Antibody mutations against a bacterial ArsR-family transcriptional regulator

Target sequence: MRPDGPRHSYELYIRASAGAVWAVLTDDAKTPLYQHFNMRSQSEFRVGGAVSWLMGEMTAVAGVIEEFVPPARMVMRFRALWSPEVAADKPSRVTWELTPLAENACRLRLIHDDFGGETATAATVTDGWPEALSRLKTLVETGEPFFLPARG

Starting antibody Fv, each chain numbered sequentially: VH: EVQLVESGGDLVKPGGSLKLSCAASGFKFSKYDMSWVRQTPDKRLEWVATIDDVIGETYYPDTVKGRFTISRDNAKNTLYLQMSSLKSEDTAMYYCTRFRPPLPYTKNSKFYWGQGTSVTVSS VL: NIMMTQSPSSLAVSAGEKVTMNCKSSQSLLRFFFGLNLLAWYQQKPGQSPKLLIYWGSYRQSGVPDRFTGSGSGTDFTLTISSVQTEDLAVYYCHQHYGFTPFTFGGGTKLEIK

Co-folded model of the target and the binder:
């Protein structure tokens, strides 16, 4: 068992430049087009900048940017607030990495780790990122948001 | 405090049209998806329409699709339901609702329902 | 569409008794990433709009008495009233809001107090 809890790692290929993907990832106006529950974000995109993900007026995630290397890498501290169990956990780490592969192709890797153990947060986010990542890929490649069946 | 106040319910003949309004207050209206839900005379609850807060996308069940149009005016904090080609089975109490799930750590984390406005469709 | 089935359709009990009512969905309501069930319970007293009791399957809304408990996960959910009071006379509805559409409600459970 890992001392820090599980490490969730996802990798996908996007038919777009790394710059195009980065522009969407760092534009708060775009977050609700791909993120879970169409959450909004408010972000200061710089090292030490605050990040909030919001459901209506309610904060579901609070974070701080620890690394910011446009257009390739962003690391944020991630505190889940959507239940009492996850809100009690130590903040975890989310890493976004973009690797250019061609003029209009890149690889996106998301790593969610440093939970500090087998926490409620670590358990609840298990297998949870692919929906948002798939929506992000569709948005970047087509310009259209991809909503799952319940959102029409 | 959050309030949702519906208006515009009336008695109409089959095939007629009616526009419902819902005045919202006590929250940042533009930050929330808004919905209409109706309660038929047999007390069944049926979702009727939703409009999202991000791009204004609209969603309907097959029973009303093509006949009903939900819209919003964020400057006036008002939700609308334009109903056309009304049928007797559209007879119901119509509720304006806010369904975004509450979070345990926030104040005013409720699903909110208005008092309802009554629509009767009969000859 | 996600089908929601409530049982029983009605029941009558004496004040102070424990009451259990059930809601079953045709597919799991557990949302990945959050690990929460997208199931709510409402109370509708005569002449009133529905009021939220339980959200996310098991979280009690602010101001709801401790005697109301939501439990269950996935497809099977239960609302329990540990000691029924006379003011609990109402119809109780479950509601799934998995994703956004179609939202569906159970048919209701009418609770009467003898």
């Amino acid at each position: 068992m890992r001392p820090d809890g599980p490490r969730h790692s996802y990798e996908l290929y996007i038919r777009a430049s790394a710059g195009a993907v980065w522009a969407v990832l760092t534009d708060d106006a775009k977050t609700p087009l791909y993120q879970h529950f169409n959450m909004r974000s408010q972000s200061e995109f710089r090292v030490g900048g605050a990040v909030s993900w919001l459901m209506g007026e309610m904060t579901a995630v609070a974070g701080v940017i620890e690394e910011f290397v446009p257009p390739a890498r962003m690391v944020m501290r991630f505190r889940a607030l959507w239940s009492p169990e996850v809100a009690a956990d130590k903040p975890s780490r989310v890493t976004w990495e973009l690797t250019p592969l061609a003029e209009n192709a890149c690889r996106l890797r998301l790593i969610h780790d440093d939970f500090g153990g087998e926490t409620a947060t670590a358990a609840t986010v298990t297998d949870g990122w692919p929906e948002a990542l798939s929506r992000l890929k569709t948005l970047v490649e087509t310009g259209e948001p991809f909503f799952l069946p319940a959102r029409g | 405090e959050v309030q949702l106040v519906e208006s515009g319910g009336d008695l109409v003949k089959p095939g007629g049209s009616l526009k419902l309004s819902c005045a919202a207050s006590g929250f940042k209206f533009s930050k929330y998806d808004m919905s209409w839900v109706r309660q038929t005379p047999d007390k069944r609850l049926e979702w009727v329409a939703t409009i999202d807060d991000v791009i204004g996308e609209t969603y309907y069940p097959d029973t009303v699709k093509g006949r009903f149009t939900i819209s919003r005016d964020n400057a006036k904090n008002t939700l609308y339901l334009q109903m056309s080609s009304l049928k007797s089975e559209d007879t119901a109490m119509y509720y304006c609702t806010r369904f975004r799930p509450p979070l345990p750590y926030t104040k005013n984390s409720k699903f909110y329902w208005g008092q309802g406005t009554s629509v009767t469709v009969s000859s | 569409n996600i089908m929601m089935t409530q049982s029983p359709s009605s029941l009558a009990v004496s004040a102070g008794e424990k009451v259990t009512m059930n809601c079953k969905s045709s597919q799991s309501l557990l949302r990945f990433f959050f690990g929460l069930n997208l199931l709510a319970w409402y109370q509708q007293k005569p002449g009133q709009s529905p009021k939220l009791l339980i959200y996310w399957g098991s979280y009690r809304q602010s101001g709801v008495p401790d005697r109301f408990t939501g439990s269950g996960s996935g497809t099977d959910f239960t609302l329990t009233i540990s000691s029924v009071q006379t003011e609990d006379l109402a119809v109780y509805y479950c509601h799934q809001h998995y994703g956004f559409t179609p939202f569906t409600f159970g048919g209701g459970t009418k609770l009467e107090i003898k």

All structures and effects on binding are computed by a model, not measured.

1. Heavy-chain Ser30 hydrogen-bonds through its backbone to target Arg40, while Asp52 makes no steady contact. How does heavy-chain p.Ser30Asn/p.Asp52Phe fare? Result: It scores far below the start and cannot be placed reliably on the target. Either mutation could be responsible.

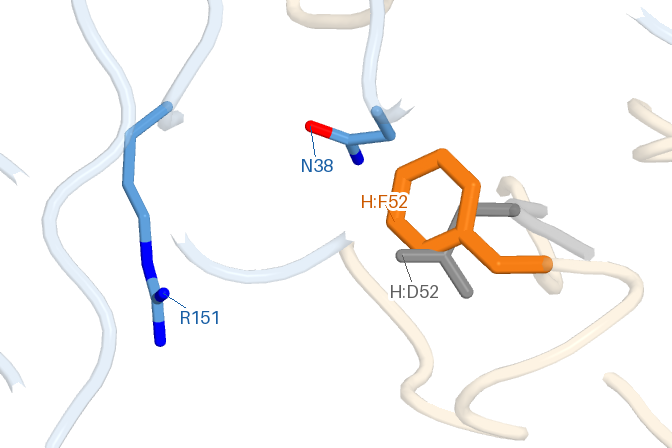
Heavy-chain p.Asp52Phe near target Asn38 and Arg151, with the old side chain gray, the new one orange and target residues blue. Only one of the repeated predictions is pictured each time, with dashes for its possible hydrogen bonds; only those that persist from model to model count as bonds in the text.

2. Heavy-chain Ile55 rests against target Phe147. What does p.Ile55Glu do? Result: By the model, binding is far less likely than for the start, and the pose is uncertain. A charged carboxylate probably makes a poor partner for this aromatic ring.

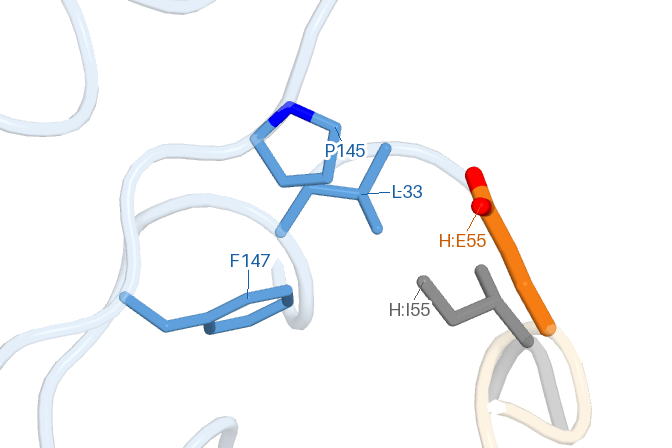
Heavy-chain p.Ile55Glu, overlaid on the earlier pose, with target Leu33, Pro145 and Phe147.

3. Heavy-chain Asp52 has no lasting target contact. What follows from p.Asp52Thr? Result: The design scores below the start. Thr52 has no steady partner either; heavy-chain Pro101 gains contact with target Met55, but Lys28 loses its backbone hydrogen bond to target Glu57. Asp52 may help shape its loop, though the contacts leave this unresolved.

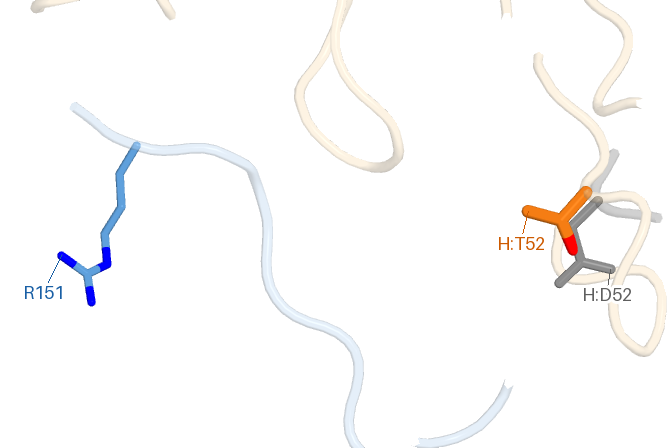
Heavy-chain p.Asp52Thr with target Arg151.

4. Heavy-chain Thr106, in CDR-H3, lies against target Met58. How does p.Thr106Gln compare? Result: It scores above the start and becomes the best design so far. Gln106 keeps the Met58 contact, adds target Thr59 and hydrogen-bonds to that residue's backbone, while heavy-chain Pro101 meets target Met55. The longer side chain seems to bring an amide within reach of the target strand.

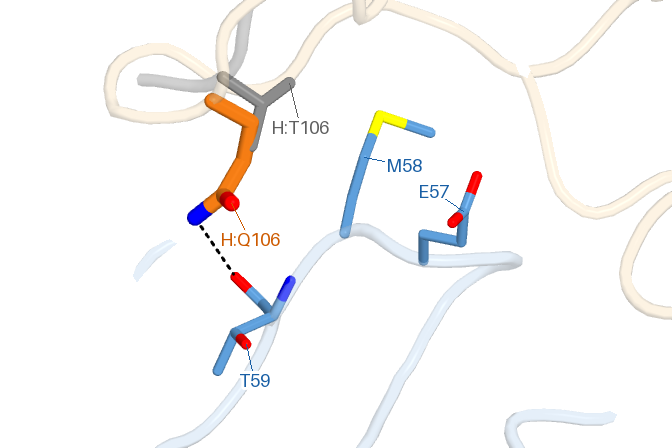
Heavy-chain p.Thr106Gln with target Glu57, Met58 and Thr59.

5. Light-chain Phe34, in CDR-L1, nestles among target Phe37, Met39, Met55 and Trp82, and its backbone hydrogen-bonds to Trp82. Light-chain His97 has no steady contact. What comes of light-chain p.Phe34Leu/p.His97Ala? Result: It scores far below the best design so far, with no dependable pose. Leucine may fill the ring's space poorly, but the His97 mutation could also matter.

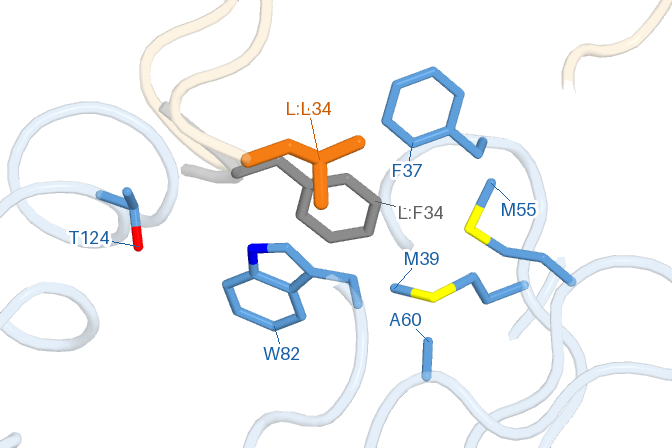
Light-chain p.Phe34Leu with target Phe37, Met39, Met55, Ala60, Trp82 and Thr124.

6. Heavy-chain Asp53, in CDR-H2, forms a salt bridge and a backbone hydrogen bond with target Arg40. What is the effect of p.Asp53Tyr? Result: The design is more likely to bind, by the model, and is now the best design so far. Tyr53 lies against Arg40 and hydrogen-bonds to the backbones of target Asn38 and Arg40. Light-chain Arg31 and Thr101 gain hydrogen bonds to target His36 and Ala150, respectively. Ring packing and backbone bonding apparently outweigh the lost charge pair.

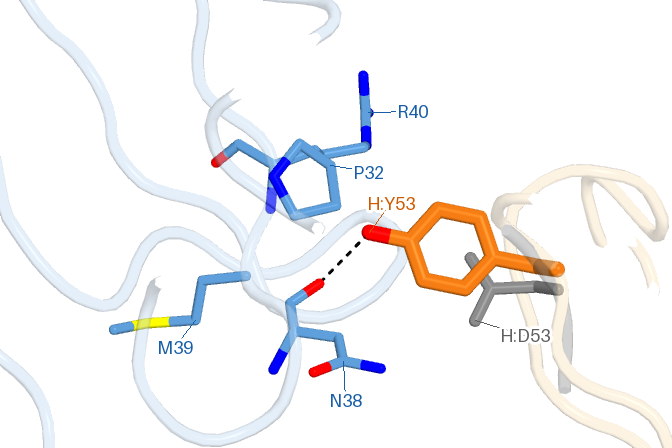
Heavy-chain p.Asp53Tyr with target Pro32, Asn38, Met39 and Arg40.

7. Light-chain Phe34 sits in the target's aromatic and methionine cluster, and Thr101 shares a backbone hydrogen bond with target Ala150. How does light-chain p.Phe34His/p.Thr101Asn do? Result: It falls far below the best design so far and yields no trustworthy complex. Histidine may be too small and polar for the cluster, although the two mutations cannot be separated.

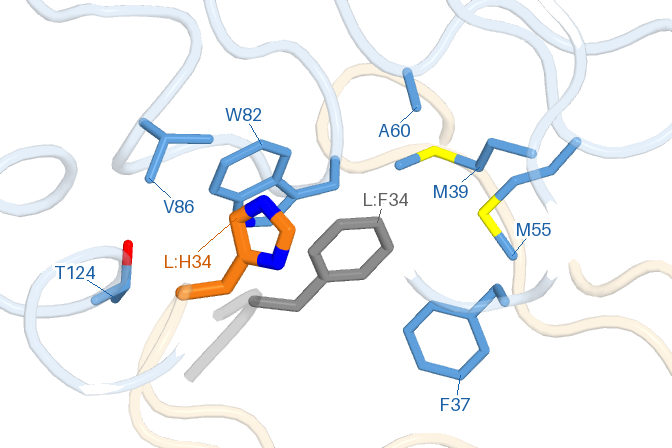
Light-chain p.Phe34His, overlaid on the earlier pose, with target Phe37, Met39, Met55, Ala60, Trp82, Val86 and Thr124.

8. Heavy-chain Leu103 contacts target Met55, Met58, Ala60 and Trp82; light-chain Phe100 only grazes target Asn38 and Phe147 through Ala150. What about heavy-chain p.Leu103Glu/light-chain p.Phe100Gly? Result: Predicted binding is far less likely than for the best design so far. Glu103 retains only Met58, hydrogen-bonding to its backbone, and Gly100 just brushes target Pro149. Heavy-chain Tyr53, Val54 and Pro101 also lose packing. Charge on a nonpolar patch is a plausible cause, alongside removal of the light-chain ring.

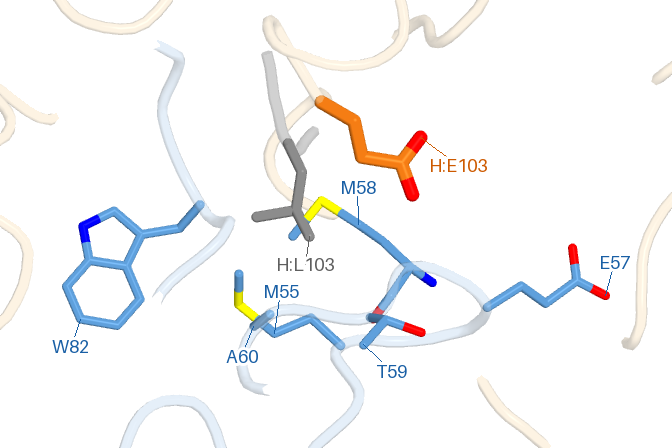
Heavy-chain p.Leu103Glu with target Met55, Glu57, Met58, Thr59, Ala60 and Trp82.

9. Light-chain Phe33 is surrounded by target His36, Trp53, Phe78, Trp82, Val125, Gly128 and Trp129, with a backbone hydrogen bond to target Thr124. What happens with p.Phe33His? Result: The design scores far below the best design so far, and its placement is unreliable. This largely nonpolar pocket probably leaves histidine's nitrogens without good partners.

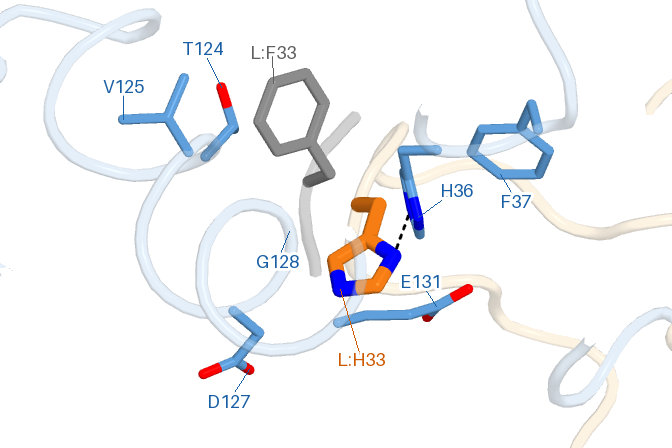
Light-chain p.Phe33His with target His36, Phe37, Thr124, Val125, Asp127, Gly128 and Glu131.

10. Heavy-chain Tyr32, in CDR-H1, covers target Gly56 and Glu57 and hydrogen-bonds to Glu57's side chain and backbone. How does p.Tyr32Asn fare? Result: It is far less likely to bind than the best design so far, by the model, which finds no convincing pose. Asparagine can hydrogen-bond but presumably lacks tyrosine's reach and flat face.

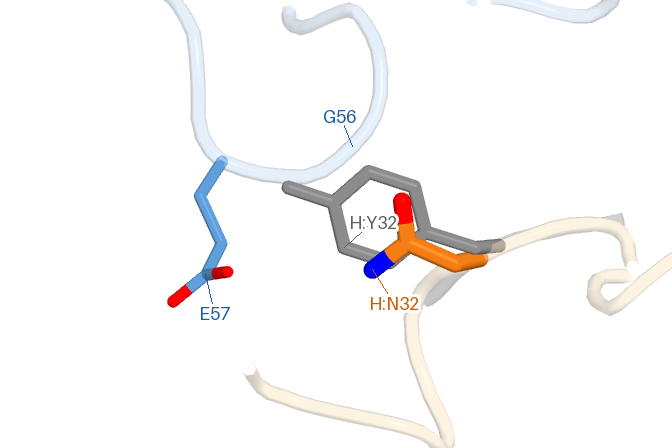
Heavy-chain p.Tyr32Asn, overlaid on the earlier pose, with target Gly56 and Glu57.

11. With heavy-chain Tyr32 bonded to the acidic target Glu57, what does p.Tyr32Lys bring? Result: This design scores far below the best design so far, without a reliable pose. An opposite charge apparently cannot replace the ring and hydroxyl.

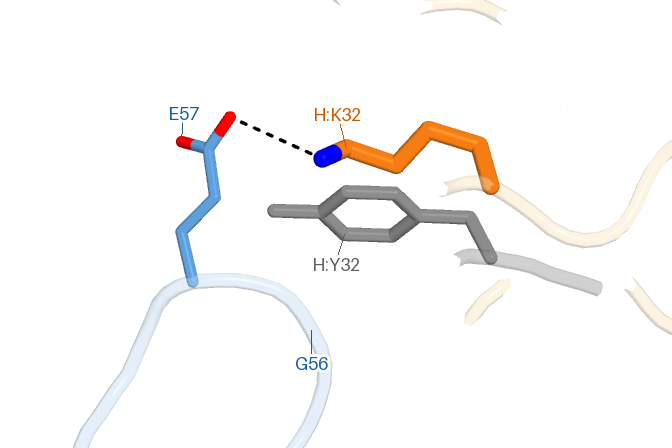
Heavy-chain p.Tyr32Lys with target Gly56 and Glu57.

12. Light-chain Phe34 touches target Phe37, Met39, Met55 and Trp82. What does p.Phe34Ala do alone? Result: By the model, binding is far less likely than for the best design so far, and the arrangement is uncertain. A methyl group probably leaves much of the site empty.

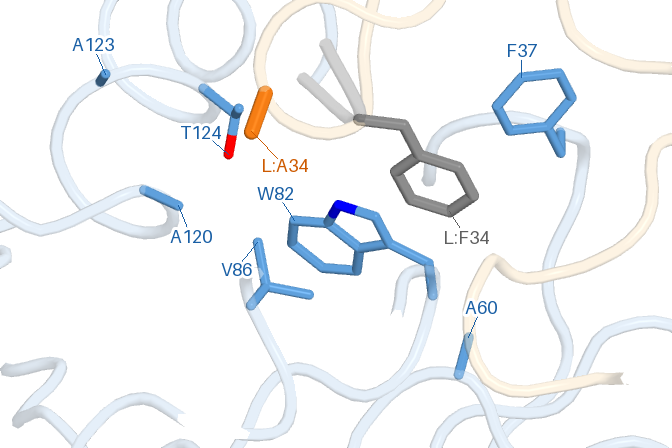
Light-chain p.Phe34Ala, overlaid on the earlier pose, with target Phe37, Ala60, Trp82, Val86, Ala120, Ala123 and Thr124.

13. At the same light-chain Phe34 site, beside target Phe37 and Trp82, how does p.Phe34Val compare? Result: It lands far below the best design so far, with no credible placement. Together, the mutations here suggest a need for a large, nonpolar ring.

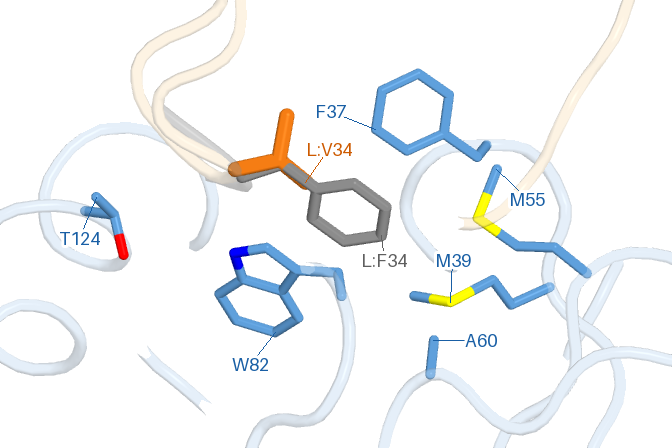
Light-chain p.Phe34Val with target Phe37, Met39, Met55, Ala60, Trp82 and Thr124.

14. Heavy-chain Gln106 hydrogen-bonds to the backbone of target Thr59, while light-chain Tyr98 skims target Phe37 and Arg151. What follows from heavy-chain p.Gln106Leu/light-chain p.Tyr98Lys? Result: It scores below the best design so far. Leu106 rests on target Met58 without the hydrogen bond, Lys98 only brushes Arg151, and nearby packing shifts. Losing the amide may be costly, as may bringing two positive charges together.

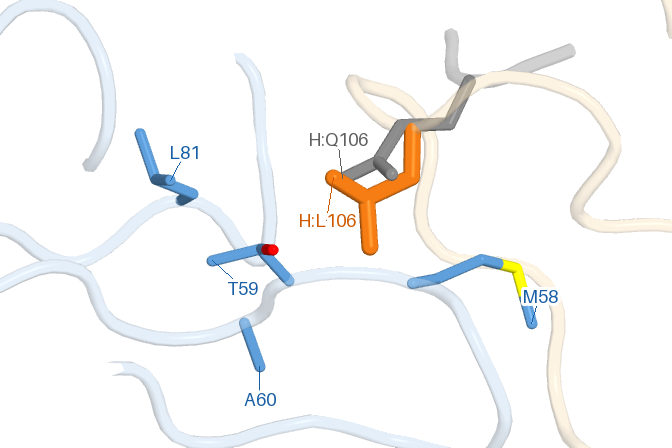
Heavy-chain p.Gln106Leu with target Met58, Thr59, Ala60 and Leu81.

15. Heavy-chain Tyr32 engages target Gly56 and Glu57; light-chain Leu36 lightly touches target Trp82 and Ser83. How does heavy-chain p.Tyr32Leu/light-chain p.Leu36Ile do? Result: The pair scores far below the best design so far. Leu32 merely grazes Gly56, and Ile36 has no steady contact. Heavy-chain Lys31 loses target Gly56, and light-chain Phe34 loses target Met55. Given the earlier single mutations, removing tyrosine is the likelier cause.

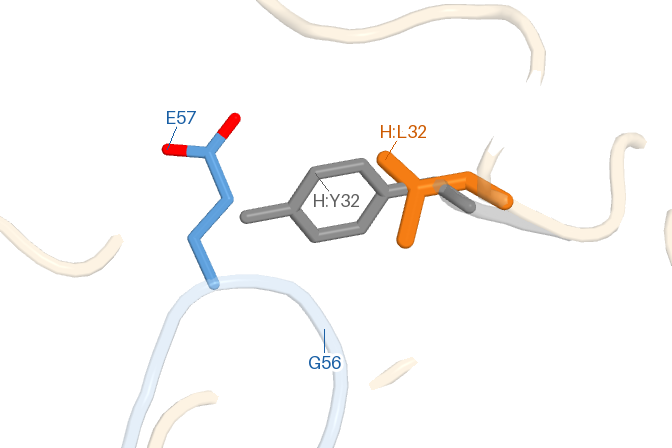
Heavy-chain p.Tyr32Leu with target Gly56 and Glu57.

16. Heavy-chain Arg100 lies on target Met55 and hydrogen-bonds to the backbone of target Phe37; Leu103 touches target Met55, Met58, Ala60 and Trp82. What is the effect of heavy-chain p.Arg100Ile/p.Leu103Phe? Result: It scores above the best design so far and replaces it. Ile100 gives up the hydrogen bond but contacts both methionines, while Phe103 keeps leucine's partners and adds target Thr59. Light-chain Leu36 gains packing against target Trp82, though a few contacts elsewhere disappear. Fuller nonpolar coverage may explain the gain, but neither mutation can be credited alone.

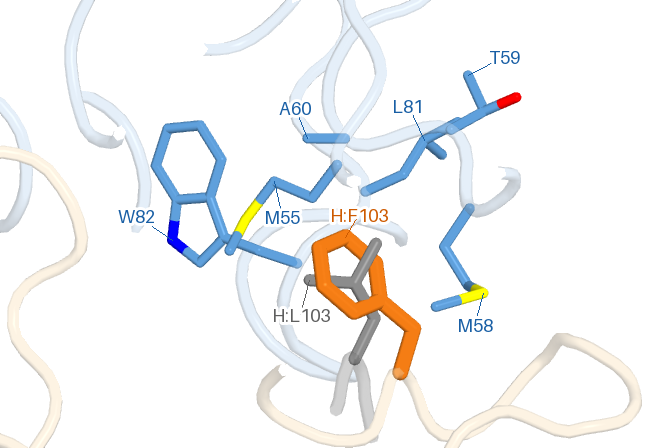
Heavy-chain p.Leu103Phe with target Met55, Met58, Thr59, Ala60, Leu81 and Trp82.

The best design overall carries heavy-chain p.Asp53Tyr/p.Arg100Ile/p.Leu103Phe/p.Thr106Gln and the original light chain. It scores far above the start, with a confidently predicted interface.

Final sequence: VH: EVQLVESGGDLVKPGGSLKLSCAASGFKFSKYDMSWVRQTPDKRLEWVATIDYVIGETYYPDTVKGRFTISRDNAKNTLYLQMSSLKSEDTAMYYCTRFIPPFPYQKNSKFYWGQGTSVTVSS VL: NIMMTQSPSSLAVSAGEKVTMNCKSSQSLLRFFFGLNLLAWYQQKPGQSPKLLIYWGSYRQSGVPDRFTGSGSGTDFTLTISSVQTEDLAVYYCHQHYGFTPFTFGGGTKLEIK

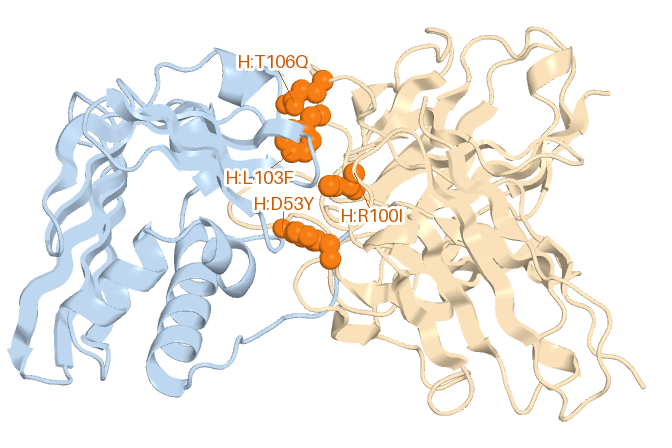
The final complex, with the target pale blue, the antibody pale orange and side chains that differ from the start as orange spheres.

The predictions favor large, nonpolar rings at light-chain 33 and 34, which fill the target sites around Trp129, Phe37 and Trp82. On the heavy chain, they favor Tyr32 against target Gly56 and Glu57, and nonpolar Ile55 against target Phe147. Ile100 and Phe103 are favored as a pair over the target's Met55 and Met58 patch. Side chains that both pack and reach the target backbone also do well: heavy-chain Tyr53 at target Asn38 and Arg40, and Gln106 at target Thr59.

The predictions argue against shrinking the light-chain rings, replacing heavy-chain Tyr32 with a nonaromatic residue, or putting charge on nonpolar patches. They also favor keeping heavy-chain Asp52, even though it makes no steady target contact.